# A nanobody on the helical face of a P-II protein

The surface we are looking at is mostly helical: a patch of small and hydrophobic side chains, bordered by charged ones and a short stretch of loop. It belongs to our target, a Flavobacterium protein of the nitrogen regulatory P-II family, and the binder covering it was a nanobody.

Target sequence: MKLILITAISDYQKAIQEVLKKIGVKHYSFHDVHGYTQESQQEIEDNWFGAEIPSTDSVLFHIFLEDTQYDALTEAVQSLNASLDSESKVHVISLKIENHV

Starting nanobody: ELQLVESGGGLVQAGGSLTVSCAASGSGGPPIGMGWSRQAPGKERELVAEIYGESPKKYADTVKGRFTISRDNAKNTLYLQMNSLKPEDTAMYYCAALVFDRRRGSLVEYWGQGTQVTVSG

Computed backbone of the complex, before any changes:
């Protein structure tokens, strides 16, 4: 079993949930987060006097995934990313679980 | 806008083998996943096998060990190798694909018209 984190802009939340349903993921949680990317030095300087810190409405998924489902999930997300027009991609991070109850 | 065309169906004797294929065409990115389903006369459609990328995900218990799903992503073609065929495998075999629809922001499922497999005993 792995802990999977998926991050994406909120526009892709529905597509991610549909992928999880199709591959048979039964247990996950998700919540809204604010995404941040540091702007270039020039953009920082140009916006010095009035800048808010820009953020992007994003979603973060927490998934306890069976090892047998990992390849299906990663291949499905890779195909989804190939279909996206935006620079903002769906990111999948896999972590080993040391302990759980 | 995705089109799926099955081929390779036909008449085969029990114990024989047959490969059906499904060619995918159309604009857009690659399908997220693909699969085969079948429908025998008077029965509901049942899932036979599904695949994401090149990793087989699931086979129906009734075909496990006899059928092999595979996908050639370079040719956008899905295959089902059917071995040790039984009369019970007689059905219309349908290809399906799961595709991201950018306009809807969601996934859409496409189906082919089917190819008939008949196993005589």
């Amino acid at each position: 079993m792995k802990l999977i984190l998926i991050t994406a802009i909120s526009d892709y939340q529905k597509a991610i949930q549909e992928v999880l349903k199709k591959i048979g993921v039964k247990h996950y949680s998700f919540h809204d987060v604010h995404g941040y990317t540091q702007e270039s030095q020039q953009e920082i300087e140009d916006n010095w006097f009035g800048a808010e810190i820009p953020s992007t409405d994003s979603v973060l998924f927490h998934i306890f995934l069976e090892d047998t489902q990992y390849d299906a999930l990663t291949e499905a997300v890779q195909s989804l990313n190939a279909s996206l027009d935006s620079e903002s991609k769906v990111h999948v991070i896999s972590l080993k679980i040391e302990n759980h109850v | 806008e995705l089109q799926l065309v099955e081929s390779g169906g036909g008449l085969v004797q029990a114990g024989g083998s047959l490969t059906v294929s499904c060619a995918a065409s159309g604009s857009g990115g690659p399908p997220i996943g693909m699969g085969w389903s079948r429908q025998a006369p008077g029965k509901e459609r049942e899932l036979v096998a599904e695949i994401y990328g090149e990793s087989p995900k699931k086979y129906a218990d009734t075909v496990k060990g006899r059928f092999t799903i595979s996908r050639d992503n370079a040719k956008n073609t899905l295959y089902l190798q059917m071995n040790s065929l039984k009369p019970e495998d007689t059905a219309m075999y349908y290809c399906a694909a799961l595709v991201f629809d950018r306009r809807r922001g969601s996934l859409v499922e496409y189906w082919g018209q089917g190819t008939q497999v008949t196993v005589s005993g």

Residues are numbered sequentially along each chain, without an antibody numbering scheme. Every structure and binding effect here was predicted by computer, and none was measured.

## 1. G53R and L107Y

G53R and L107Y, in the binder's CDR2 and CDR3, greatly weakened predicted binding. Gly53 had grazed the target's Glu75, while Leu107 had rested against target Ala15, Glu18 and Val19. Either larger residue might have crowded the interface, but no reliable pose emerged. The start remained the parent, meaning the best design so far.

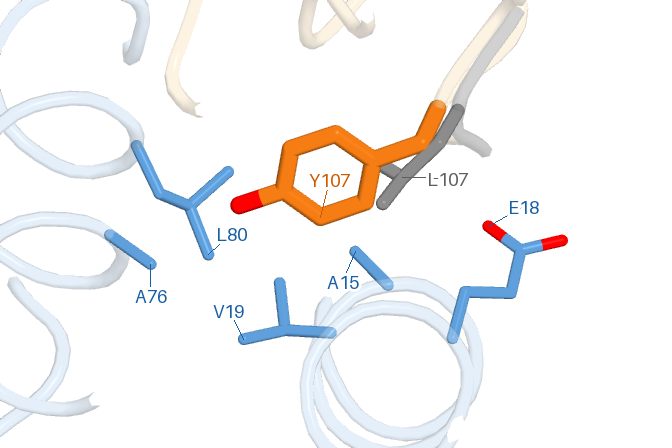
L107Y laid onto the parent's pose, with the old side chain gray, the new one orange, and target Ala15, Glu18 and Val19 among the residues in blue. These views use one predicted model apiece and draw its polar contacts as dashes; the discussion ignores those that don't recur across predictions.

## 2. G105L

The G105L variant looked like a far better binder than the parent in the prediction. In CDR3, Gly105 had only skimmed target Asp11, Lys14 and Ala15. Leucine settled against Asp11, and the binder's Ser55 gained contact with target Asp71. Added surface or a less flexible loop may explain the gain. This became the parent.

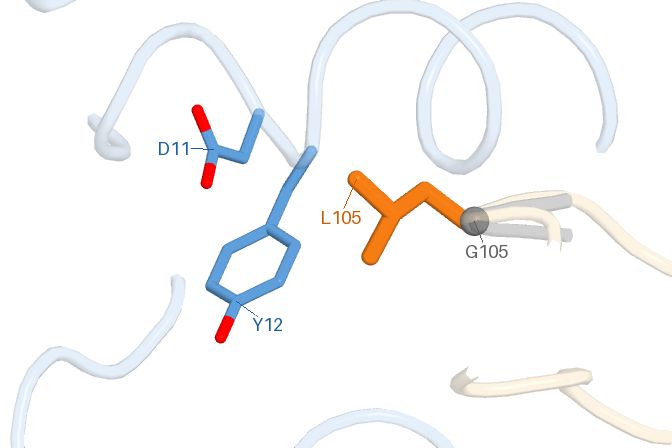
G105L beside target Asp11 and Tyr12.

## 3. F100Y and L107N

Together, F100Y and L107N sharply reduced computed binding. CDR3's Phe100 had nestled among target Tyr12, Ala15, Leu80, Ser83 and Leu84. Both changes brought polar groups to largely nonpolar sites, where shedding water was probably costly, though there was no dependable structure to inspect.

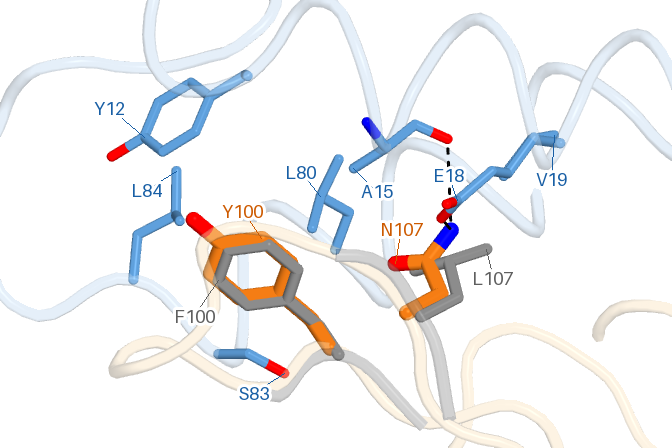
F100Y and L107N near target Tyr12, Ala15, Val19 and Leu80.

## 4. S55D and R102W

With S55D and R102W, the modelled hold was far looser, and the pose uncertain. The binder's Arg102 had formed a salt bridge with target Asp85 and a hydrogen bond to target Ser83's backbone. Tryptophan removed that charge, while aspartate replacing Ser55 may have repelled target Asp71.

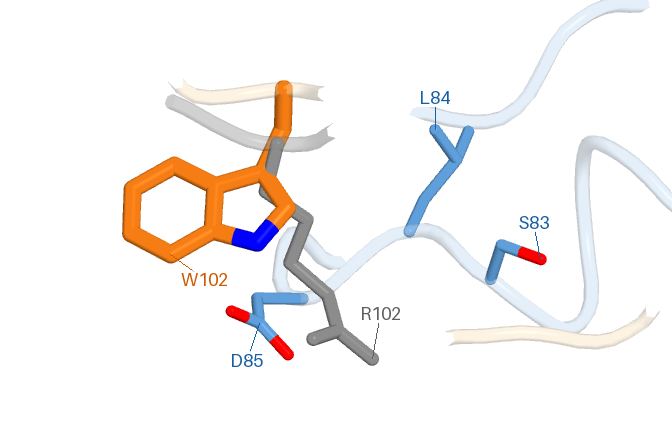
R102W laid onto the parent's pose, by target Ser83, Leu84 and Asp85.

## 5. E54D and L107N

E54D and L107N in the binder severely weakened predicted binding, leaving no trustworthy pose. Glu54 had only brushed target Glu75, so the loss of Leu107's hydrophobic packing seemed the likelier cause, although neither change was tested alone.

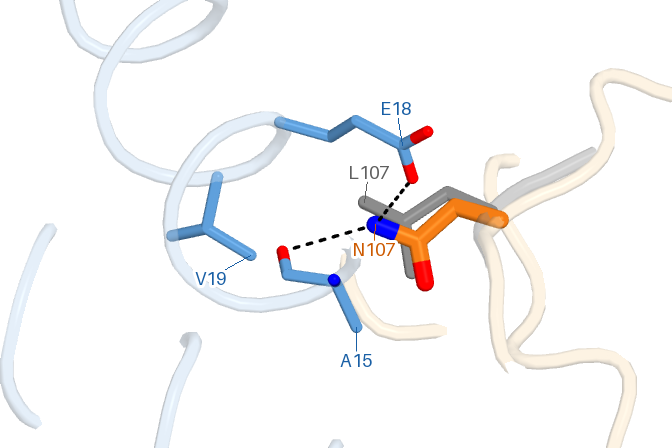
L107N beside target Ala15, Glu18 and Val19.

## 6. K57N and F100V

The K57N and F100V variant was modelled as a worse binder than the parent. Asn57 kept lysine's hydrogen bond to the backbone of target Ile23, while its packing shifted to target Ala72. Val100, however, reached only Ser83 in the target patch that phenylalanine had filled, suggesting it was too small. The binder's Arg102 also lost its packing against target Asp85.

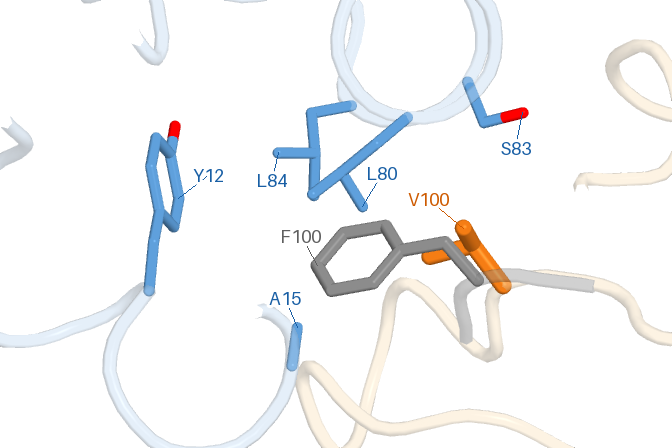
F100V among target Tyr12, Ala15, Leu80, Ser83 and Leu84.

## 7. S106D

S106D weakened computed binding. CDR3's Ser106 had leaned on target Lys14, whereas aspartate hardly reached either that lysine or target Glu18. The binder's Leu107 also lost its backbone hydrogen bond to Glu18. Repulsion between the acids plausibly outweighed new hydrogen bonds from CDR2.

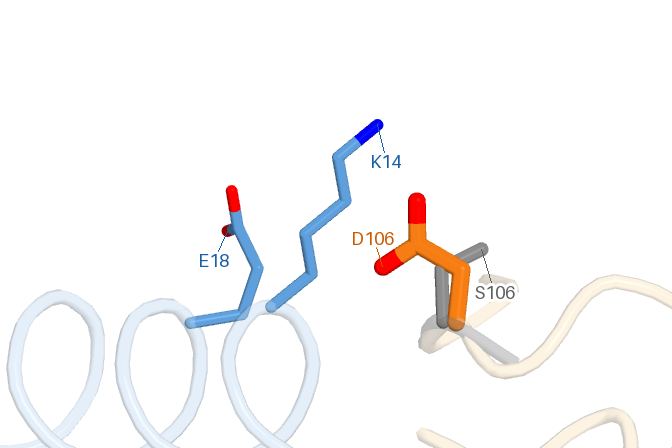
S106D beside target Lys14 and Glu18.

## 8. G53A and L105Y

Next came G53A and L105Y, and the predicted hold was much looser. One added a methyl group near target Glu75, and the other put an aromatic ring in place of the leucine touching target Asp11. With no credible pose, this variant could not separate their effects.

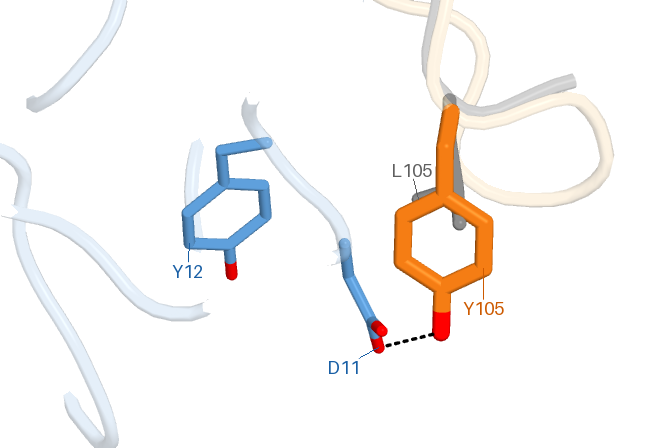
L105Y beside target Asp11 and Tyr12.

## 9. G53A

G53A alone, in CDR2, greatly weakened predicted binding and left the pose unresolved. It could therefore account for the previous result without any harm from L105Y. Glycine's faint contact with target Glu75 did not explain so large a loss; perhaps the loop needed its backbone freedom or its small size.

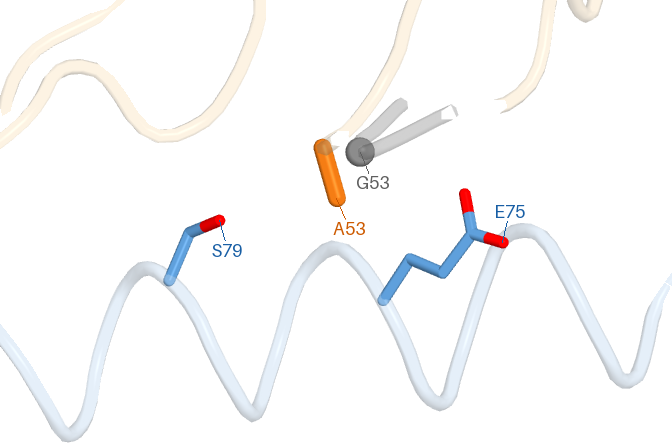
G53A near target Glu75 and Ser79.

## 10. E50I and R102D

The E50I and R102D variant looked far worse than the parent in the prediction and could not be placed reliably. Isoleucine removed an acid lying just within reach of target Lys22. Aspartate replaced the arginine paired with target Asp85, presumably turning attraction into repulsion.

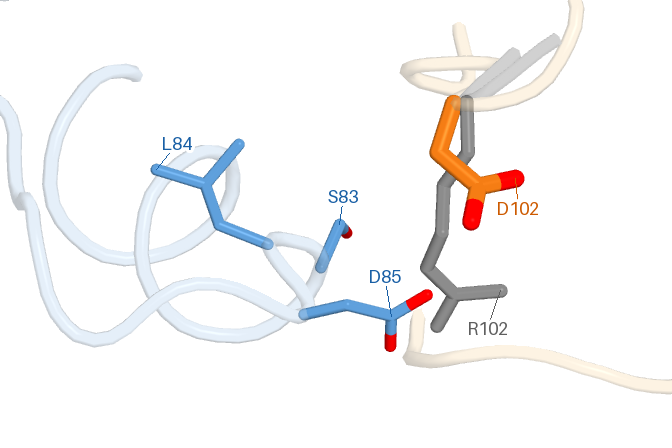
R102D laid onto the parent's pose, by target Ser83, Leu84 and Asp85.

## 11. G29S and L107D

G29S with L107D cut modelled binding steeply, and no convincing pose remained. CDR1's Gly29 had scarcely met target Ala82 and Ser83. The stronger suspect was the aspartate, which brought a charge to where Leu107 had covered target Ala15 and Val19, beside the acidic Glu18.

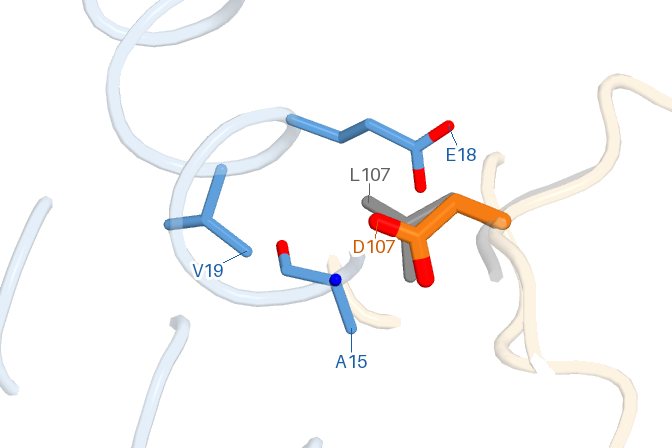
L107D laid onto the parent's pose, by target Ala15, Glu18 and Val19.

## 12. P30L and R102G

After P30L and R102G, the computed grip was far looser, with no settled pose. CDR1's Pro30 had sat against target Ser79 and Ala82, and glycine could not replace Arg102's salt bridge to target Asp85. Both changes may also have made their loops floppier.

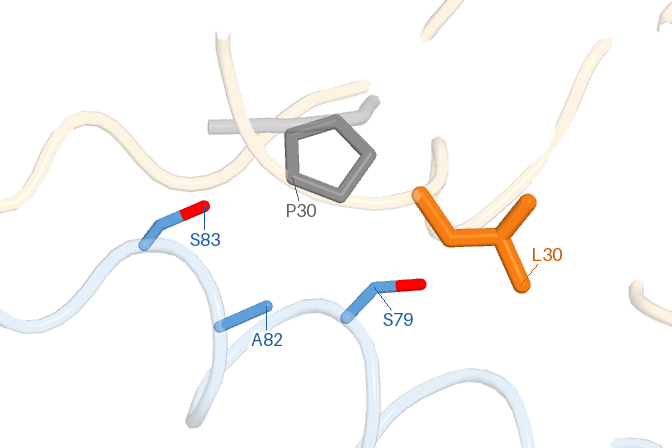
P30L near target Ser79, Ala82 and Ser83.

## 13. G33V and E54Q

G33V and E54Q, in CDR1 and CDR2, strengthened predicted binding. Gly33 had lacked a steady partner, but valine lay against target Lys22. Gln54 made no lasting contact, though it removed a negative charge near target Glu75. Either could have helped, even as the binder lost Glu109's salt bridge to Lys22 and Ser55's contact with target Asp71. Both changes joined G105L in the new parent.

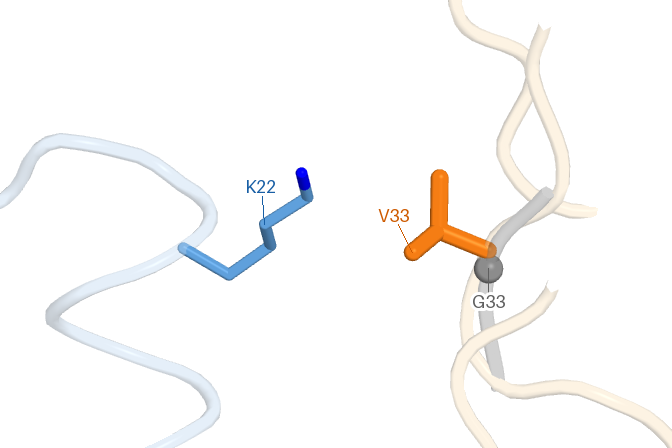
G33V beside target Lys22.

## 14. E50D and F100W

The E50D and F100W variant was predicted to be a far poorer binder than this parent, and its placement was unclear. Glu50 had by now formed a salt bridge with target Lys22, which the shorter aspartate might not reach. Tryptophan may have overfilled Phe100's site by target Tyr12 and Leu80.

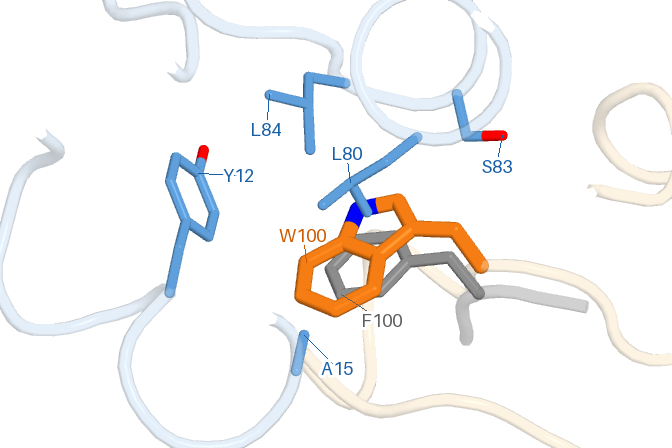
F100W laid onto the parent's pose, among target Tyr12, Ala15, Leu80 and Leu84.

## 15. V33F

V33F lowered expected affinity. Valine had touched only target Lys22, while phenylalanine also reached Val19, Ile23 and Ala76. But the binder's Leu107 lost contact with Val19, and its Pro31 lost a backbone hydrogen bond to target Ser79. The ring apparently made its contacts at its neighbours' expense.

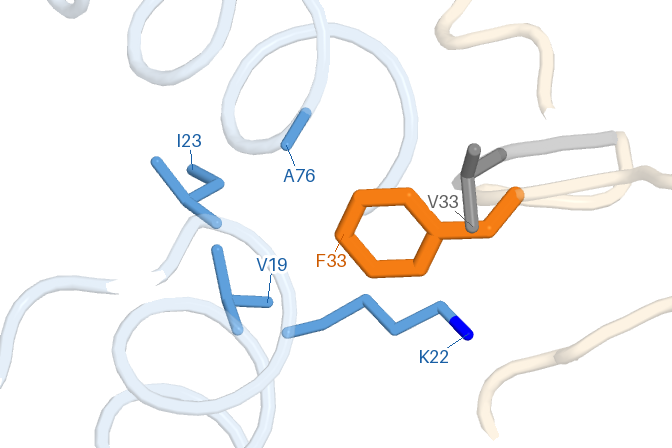
V33F among target Val19, Lys22, Ile23 and Ala76.

## 16. G29H and I32S

With G29H and I32S, the modelled hold was much looser, and no firm pose emerged. CDR1's Ile32 had covered target Ala76, Ser79 and Leu80, a job for which small, polar serine seemed poorly suited. Histidine also added bulk where Gly29 had grazed target Ser83.

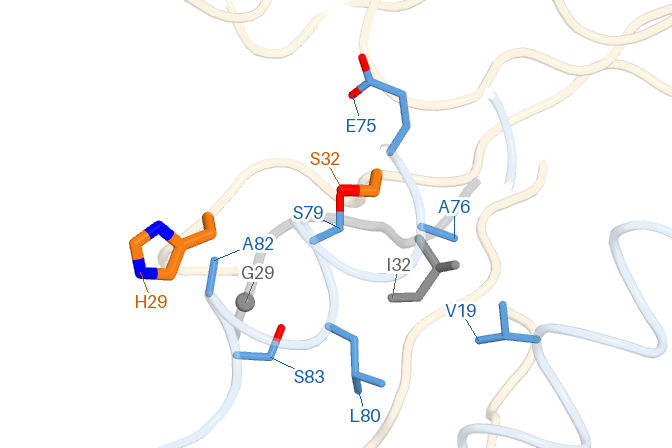
I32S and G29H laid onto the parent's pose, near target Ala76, Ser79, Leu80 and Ser83.

## 17. P56H and S106R

P56H and S106R, in CDR2 and CDR3, strengthened predicted binding. Pro56 had made no stable contact, whereas histidine lay against target Asp71, Ala72 and Glu75. Arg106 kept serine's contact with target Lys14 and added a salt bridge to target Glu18. The binder's Gln54 backbone and Ser55 gained hydrogen bonds to Glu75, while its Pro30 left target Ser79. Both changes were kept, and either may have driven the gain.

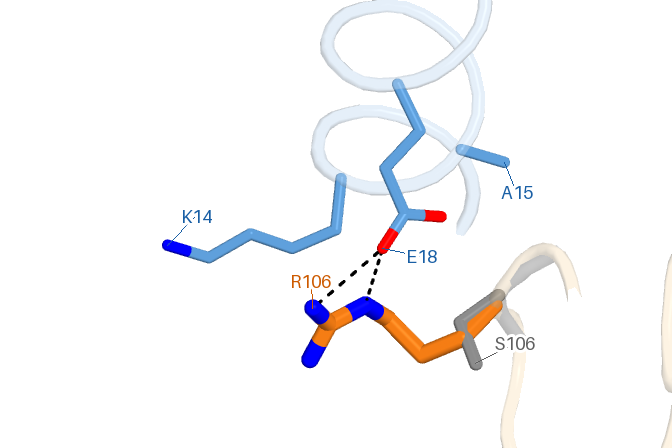
S106R beside target Lys14, Ala15 and Glu18.

## What this target wants from a binder

The best design overall carried G33V, E54Q, P56H, G105L and S106R. It was predicted to bind far better than the start, with a confidently modelled interface.

Final nanobody: ELQLVESGGGLVQAGGSLTVSCAASGSGGPPIVMGWSRQAPGKERELVAEIYGQSHKKYADTVKGRFTISRDNAKNTLYLQMNSLKPEDTAMYYCAALVFDRRRLRLVEYWGQGTQVTVSG

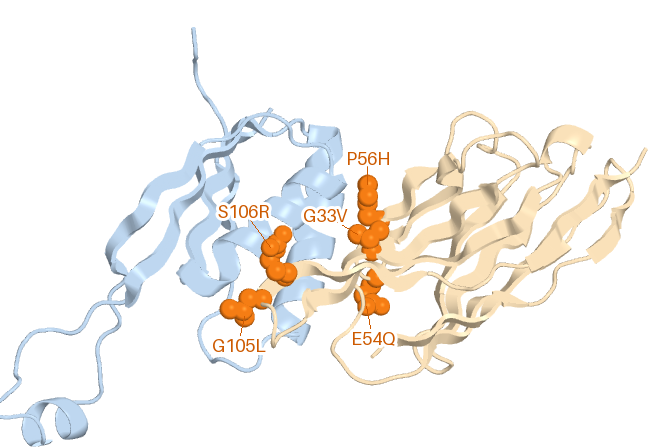
The final complex, with the target pale blue, the binder pale orange, and side chains that differ from the start as orange spheres.

So what should you take away? The predictions favored a closely fitted hydrophobic centre, with the binder's Ile32, Phe100 and Leu107 covering the patch around target Ala15, Val19 and Leu80. They also favored leucine at binder position 105, the one gain traced to a single change, and valine over phenylalanine at 33.

Around that centre, the favored design matched charges: binder Glu50 with target Lys22, binder Arg102 with target Asp85, and binder Arg106 with target Glu18. Its His56 extended the contact along the helix bearing target Glu75.

The clearest things to avoid in the binder were even a small side chain at Gly53, an acid at 106 and a bulky ring at 33. Less directly, since those changes came in pairs, the predictions also argued against making the centre polar, resizing Phe100 or giving up Arg102.